How does a binder hold a surface where greasy side chains, charges and exposed backbone lie side by side? It has to cover the nonpolar parts while giving each buried polar group a partner in place of water. Our target, the BRCT domain of DNA ligase from Hamiltonella defensa, poses this problem.

Target: KPNHPFRDKTVVLTGSLNAFTRDDLKAHLISLGAKVSGSVSKKTDFLIAGENPGSKAQKAEKSGIKIMNEPELIEFLKALKPEGTKV

Starting nanobody: EVQLVESGGGVVQPGGSLRLSCAASGFALRYFNSYWYRQAAGIERELIASIHIYGGIYYVDSVKGRFTISRDNSENTMYLQMNSLRAEDTGLYYCTAFDILGILYGGGPGHRYWGQGTLVTVSS

This is the structural model for those sequences.
């Protein structure tokens, strides 16, 4: 059974994204099996930083949490193709 | 022509049920992330449920256990079964479809299509 790398991961969103609204991205990540949290903690696996990410990005940096920008996020979302999808 | 058409709204007493439909034409819903939003008067639209190209489903906490989203790909229609309705559920319900594959593989912003909305009123 294919797994997406976001499955069972805790993700924090911050800043503004061009391709996604925050709500659309949150729902999509949850559909892949991720948890989406409002705050950075020791359990945070990834922070997705859009533009002007503020203090959450600073906290993630200090905590050694993996930070992705929007282009990196898009490439990471392609890690597995959905079954039956033609591209 | 691309179109999303909602139906099934109406007036219902608290505790009642309604089933909303969102019929798509001009594109296949199976390739789009599909969502229900609602908007109460004077409030920003809120995402309440979605069904995704991978089959995953999301609900906002306030509707979990009461609402069920589903999709029938042969009818190209998405549904929202709403049970145990409350006054707070009153609002205009919109379906929307988002071309997530256009973002992931098409190299640019994905297209989003919106319906016109169907009104749900929960009143005593």
């Amino acid at each position: 059974k294919p797994n997406h790398p976001f499955r069972d991961k805790t993700v924090v969103l911050t800043g503004s994204l061009n391709a996604f609204t925050r709500d659309d991205l949150k729902a999509h990540l949850i559909s892949l099996g991720a948890k989406v949290s409002g705050s950075v903690s020791k359990k945070t696996d990834f922070l997705i930083a859009g533009e002007n990410p503020g203090s959450k990005a600073q906290k993630a940096e200090k905590s050694g949490i993996k930070i992705m920008n929007e282009p990196e996020l898009i490439e990471f979302l392609k890690a597995l193709k959905p079954e039956g999808t033609k591209v | 022509e691309v179109q999303l058409v909602e139906s099934g709204g109406g007036v219902v007493q608290p505790g009642g049920s309604l089933r909303l439909s969102c019929a798509a034409s001009g594109f296949a819903l199976r390739y789009f992330n599909s969502y229900w939003y609602r908007q109460a008067a004077g409030i920003e639209r809120e995402l309440i449920a979605s069904i995704h190209i991978y089959g995953g489903i999301y609900y906002v906490d306030s509707v979990k256990g009461r609402f069920t989203i589903s999709r029938d790909n042969s009818e190209n229609t998405m549904y929202l079964q709403m049970n145990s309705l409350r006054a707070e559920d009153t609002g205009l319900y919109y379906c929307t479809a988002f071309d997530i594959l256009g973002i992931l593989y098409g190299g640019g912003p994905g297209h989003r299509y919106w319906g016109q909305g169907t009104l749900v009123t929960v009143s005593s």

Residues are numbered sequentially along each chain, not by an antibody scheme, and all mutations are in the binder. Every structure and outcome here is computed, and none has been measured.

We begin with Y31D in CDR1, H52D in CDR2 and H111K in CDR3. The starting nanobody has no reliably modelled pose, so the original contacts are unknown. Is this a gain-of-affinity combination?

Prediction: No, affinity is about unchanged. The pose stays uncertain, and the starting sequence remains the current lead.

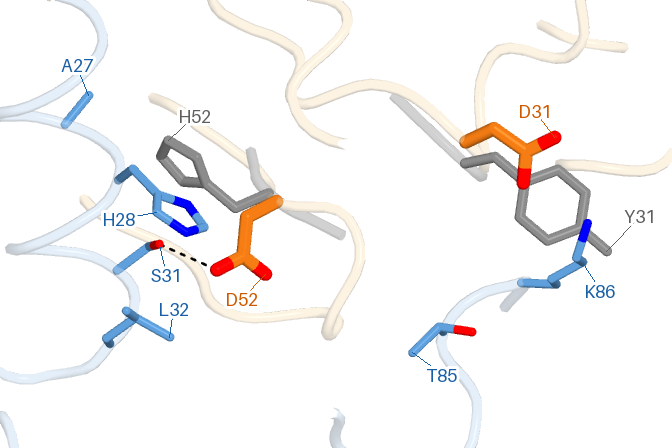
H52D and Y31D near target H28, S31 and K86, with old side chains gray, new ones orange and target residues blue. Dashes in these pictures mark polar contacts in a single prediction; a bond that most other predictions lack is treated as absent in the text.

I53V shortens a CDR2 side chain whose contacts are likewise unknown. Is this design the better binder?

Prediction: Yes, better. A credible pose emerges, with V53 against target P82, perhaps because the smaller side chain fits more easily beside the proline ring. I53V is kept.

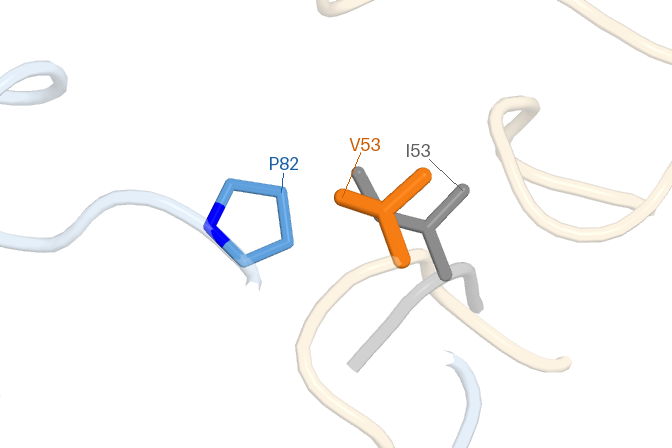
I53V beside target P82.

In CDR3, Y105 rests against target K78 and K81. Does Y105R enhance affinity over the current lead?

Prediction: No, it is greatly diminished. The binder can no longer be placed reliably. In this pose, arginine may give up the ring's packing and repel the lysines, so tyrosine stays.

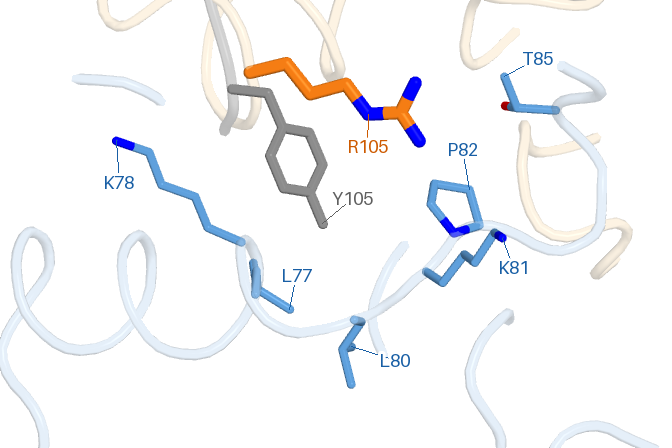
Y105R near target K78, K81 and P82.

Binder N33 hydrogen-bonds to target H28, H52 lies against target A27, H28 and S31, and Y105 meets the lysines. Imagine N33D, H52N and Y105R together. How would affinity compare?

Prediction: Higher, and all three carry forward. The pose shifts. D33 bonds to target H28, N52 to the side chain and backbone of target S31, and R105 only grazes target G84 and T85. Binder Y35 and L47 gain helix contacts while Y54 loses some of its own. Arginine may be tolerated now because it has left the lysines, but no single mutation can take the credit.

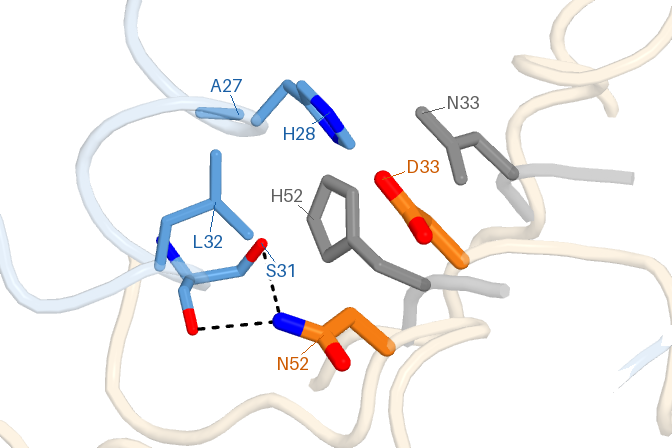
H52N and N33D beside target A27, H28 and S31.

Now D33 bonds to target H28, V53 meets target P82 and the E83 backbone, and R105 skims the target's C-terminal tail. Do D33N, V53I and R105Y strengthen or weaken the complex?

Prediction: They weaken it severely, leaving no dependable pose. This design is the starting sequence plus H52N, so that mutation alone appears insufficient.

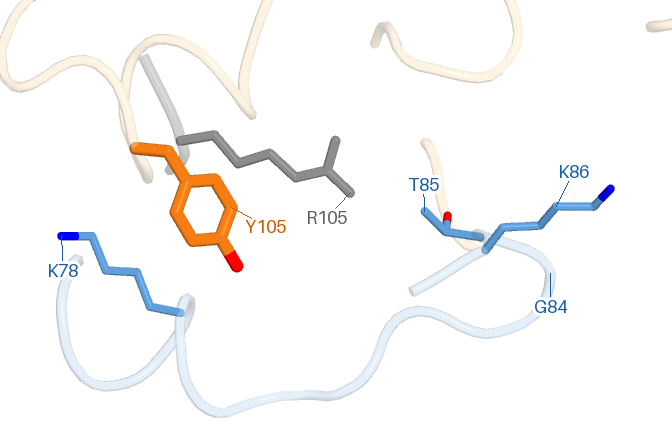
R105Y near target K78, G84, T85 and K86.

Y58 in CDR2 leans on target I30. Does the Y58W design lose affinity?

Prediction: No, it gains affinity and becomes the current lead. Tryptophan meets the same isoleucine, and its larger ring probably covers more nonpolar surface.

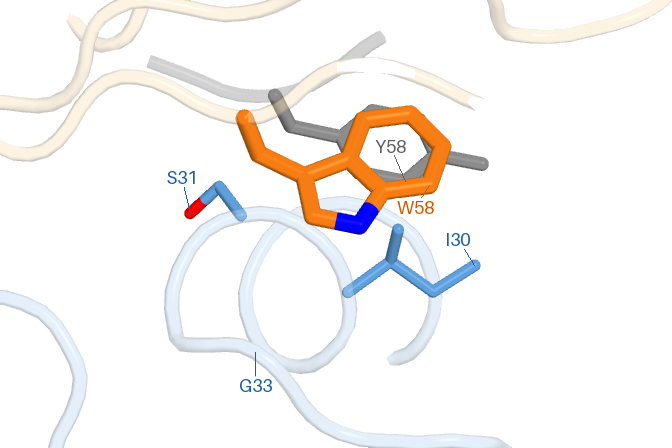
Y58W beside target I30, S31 and G33.

Consider V53R, Y54H and L104F. V53 sits at target P82 and E83. Y54 nestles among target H28, L32, L80, K81 and P82, bonding to the L77 backbone. L104, in CDR3, touches target I74, L77 and K78. Do these mutations raise affinity?

Prediction: No, they reduce it sharply. No trustworthy pose remains. Changing size or polarity at three packed positions plausibly spoils the fit, though we cannot apportion the blame.

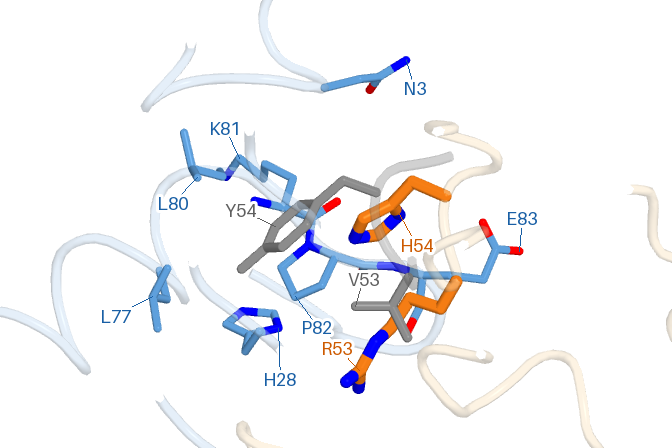
Y54H and V53R overlaid on the earlier pose, near target H28, L77, P82 and E83.

Take D33N alone, at the CDR1 residue that bonds to target H28. Is this the better binder?

Prediction: No, far worse. Asparagine still bonds to the histidine, but the pose shifts, binder Y35 and Y54 lose their bonds to target backbone, and L101 leaves target P82. Aspartate's charge may anchor the arrangement, especially if the histidine is protonated.

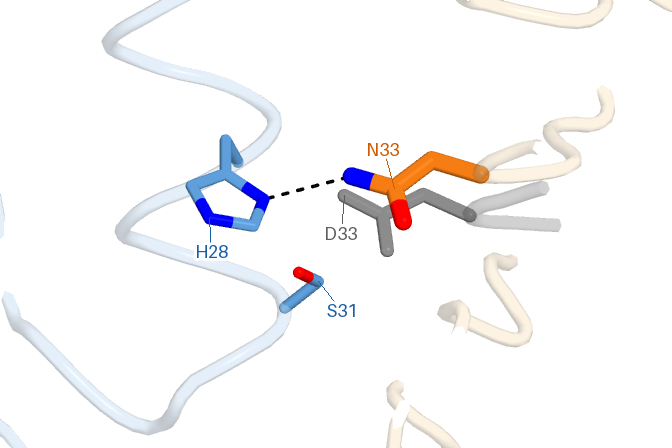
D33N beside target H28 and S31.

In CDR3, F98 contacts target F20 and D24, I100 contacts target F20 and H28, and R105 has no consistent partner. Do F98D, I100T and R105N enhance affinity?

Prediction: No, it is much diminished, and the model settles on no clear pose. Polar replacements probably cover target F20 poorly, and aspartate may repel target D24, but the effects are not separated.

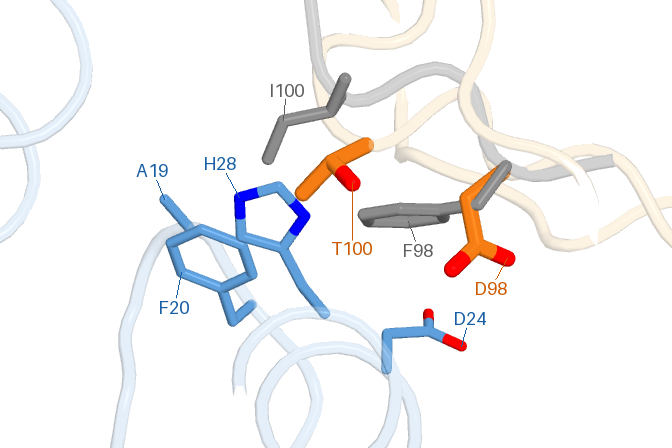
I100T and F98D overlaid on the earlier pose, near target F20, D24 and H28.

Y31 in CDR1 lies against target E83. Imagine the current lead with only Y31D changed. How would its affinity compare?

Prediction: Higher, so Y31D is kept. D31 lies along target G84, T85 and K86, bonding to the backbone of the latter two and to the threonine side chain. Binder D99 gains a salt bridge to target K86, and L101 gains tail contacts. Aspartate seems to organize this tail. Our first design included it without benefit, but with other mutations and no settled pose.

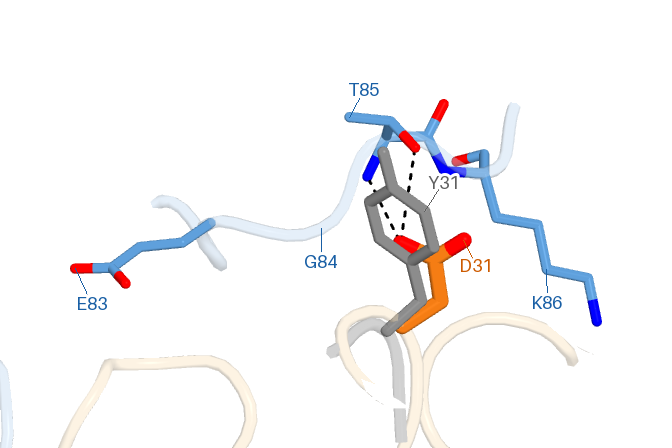
Y31D along target E83, G84, T85 and K86.

Within CDR3, G102 brushes target K86, G108 brushes target A19, and H111 has no lasting contact. Do G102R, G108L and H111R strengthen or weaken the complex?

Prediction: They strengthen it, and all three are kept. Yet R102 scarcely reaches target K86, L108 and R111 have no regular partners, and D31 loses some tail contacts. The contacts do not explain this gain.

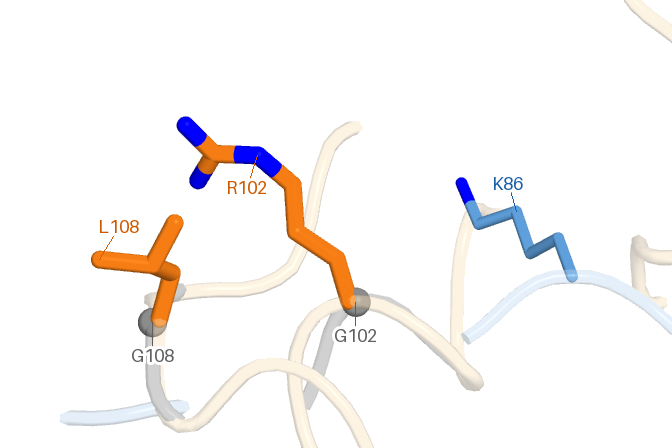
G102R and G108L with target K86.

The ring of binder F98 sits against target F20 and D24. Does the F98L design lose affinity?

Prediction: Yes, affinity drops. Leucine keeps target D24 but misses F20, while contacts elsewhere are both gained and lost. The aromatic ring's reach likely matters, and F98 stays.

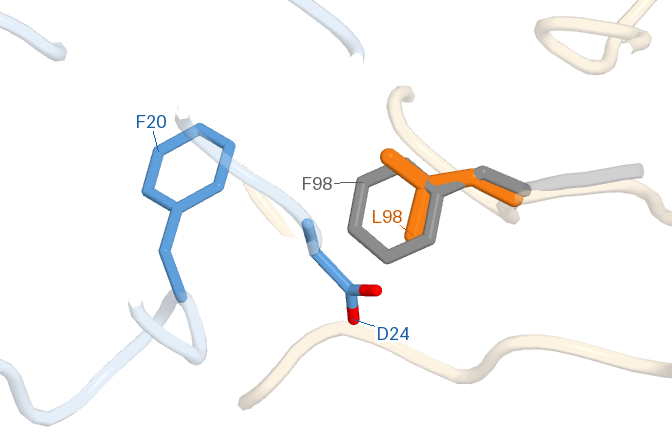
F98L beside target F20 and D24.

Next come R30K, Y54V and R105I. R30 in CDR1 grazes target G84 and T85, while Y54 fits among target L32, L80, K81 and P82 and bonds to the L77 backbone. In the current lead, R105 bonds to the backbone of target P82, G84 and K86 and touches V87. Is this a gain-of-affinity combination?

Prediction: No, affinity falls steeply. The pose shifts, K30 and V54 make no sustained contact, and I105 only skims the tail. Losing the tyrosine's packing and the arginine's hydrogen bonds could each contribute.

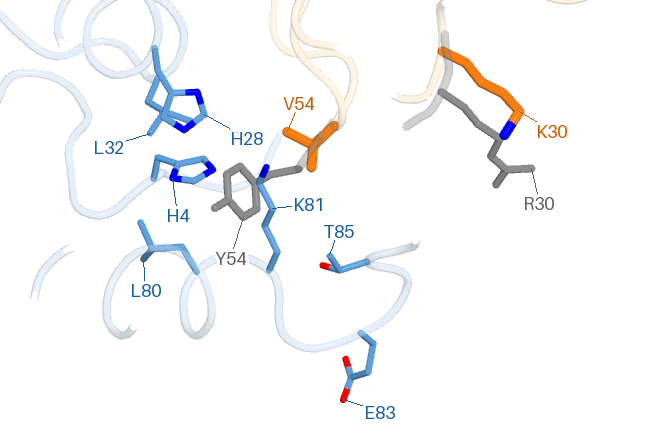
Y54V and R30K near target L32, L80, K81 and T85.

Binder G55 just reaches target E83, W58 covers target I30 and S31, and I103 meets target A19, F20 and I74. Do G55R, W58L and I103V make a better binder?

Prediction: No, a comparable one, so the current lead stands. R55 forms a salt bridge with target E83, while L58 and V103 keep their predecessors' partners. The bridge may offset thinner packing, or each change may matter little.

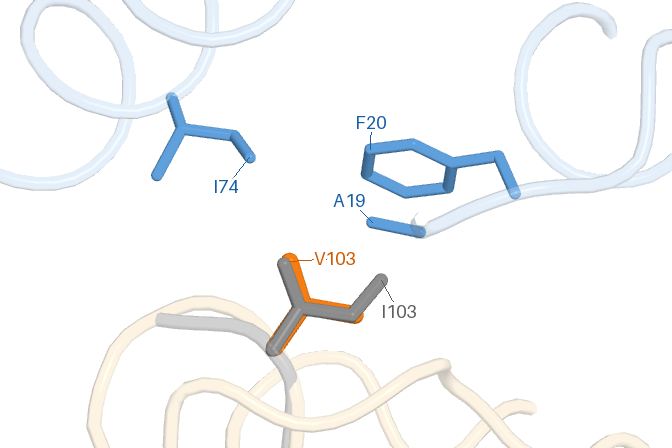
I103V beside target A19, F20 and I74.

L104 in CDR3 rests on target L77 and K78. Does L104N enhance affinity?

Prediction: No, it is heavily diminished, and no convincing pose survives. Asparagine is similar in size, so the likely cost is placing a polar amide on nonpolar surface.

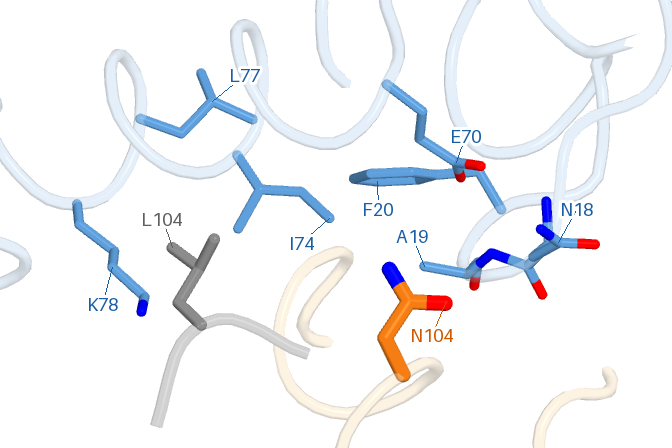
L104N overlaid on the earlier pose, near target F20, I74, L77 and K78.

S50 in CDR2 makes only glancing contact with target S31. Imagine S50Y as the sole change. How would affinity compare?

Prediction: Much lower. Tyrosine presses against target I30 and S31 and bonds to their backbone, but binder Y35, L47 and I57 lose contacts with target H28, I30 and H4, respectively. The added bulk probably pries its neighbors away.

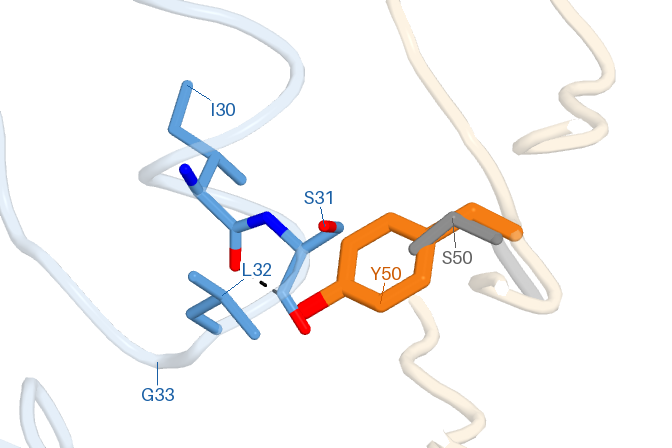
S50Y beside target I30, S31, L32 and G33.

The best design overall carries Y31D, N33D, H52N, I53V, Y58W, G102R, Y105R, G108L and H111R. It has a confidently modelled interface and is predicted to bind far better than the start.

Final sequence: EVQLVESGGGVVQPGGSLRLSCAASGFALRDFDSYWYRQAAGIERELIASINVYGGIWYVDSVKGRFTISRDNSENTMYLQMNSLRAEDTGLYYCTAFDILRILRGGLPGRRYWGQGTLVTVSS

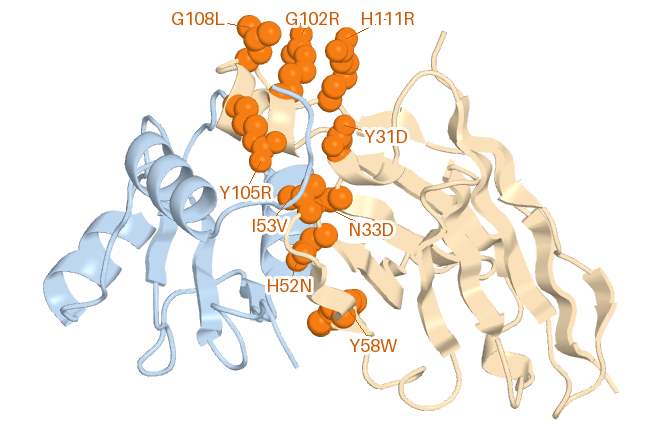
The whole final complex, with the target pale blue, the binder pale orange and side chains that differ from the start as orange spheres.

So what does this target want? The predictions favor nonpolar cover from CDR3: an aromatic F98, with I100 and I103, around target F20, and a greasy L104 against target L77 and K78. In CDR2 they favor a compact V53 at target P82 and a broad W58 over target I30. Binder Y54 spans helix and tail, although it is never mutated alone.

Among polar contacts, they most clearly favor aspartate at binder 33, facing target H28, and at binder 31, facing the tail backbone. In the final model, N52 also bonds to target S31 and R105 to the tail, while D99 and R112 form salt bridges with target K86 and D24.

They disfavor a polar side chain at binder 104, bulk at 50, and loss of the charge at 33 or the ring at 98. Arginine at 105 fares badly where it would replace a ring resting on target lysines, yet fits in the shifted pose, so judge each mutation in its setting and weigh new contacts against those they displace.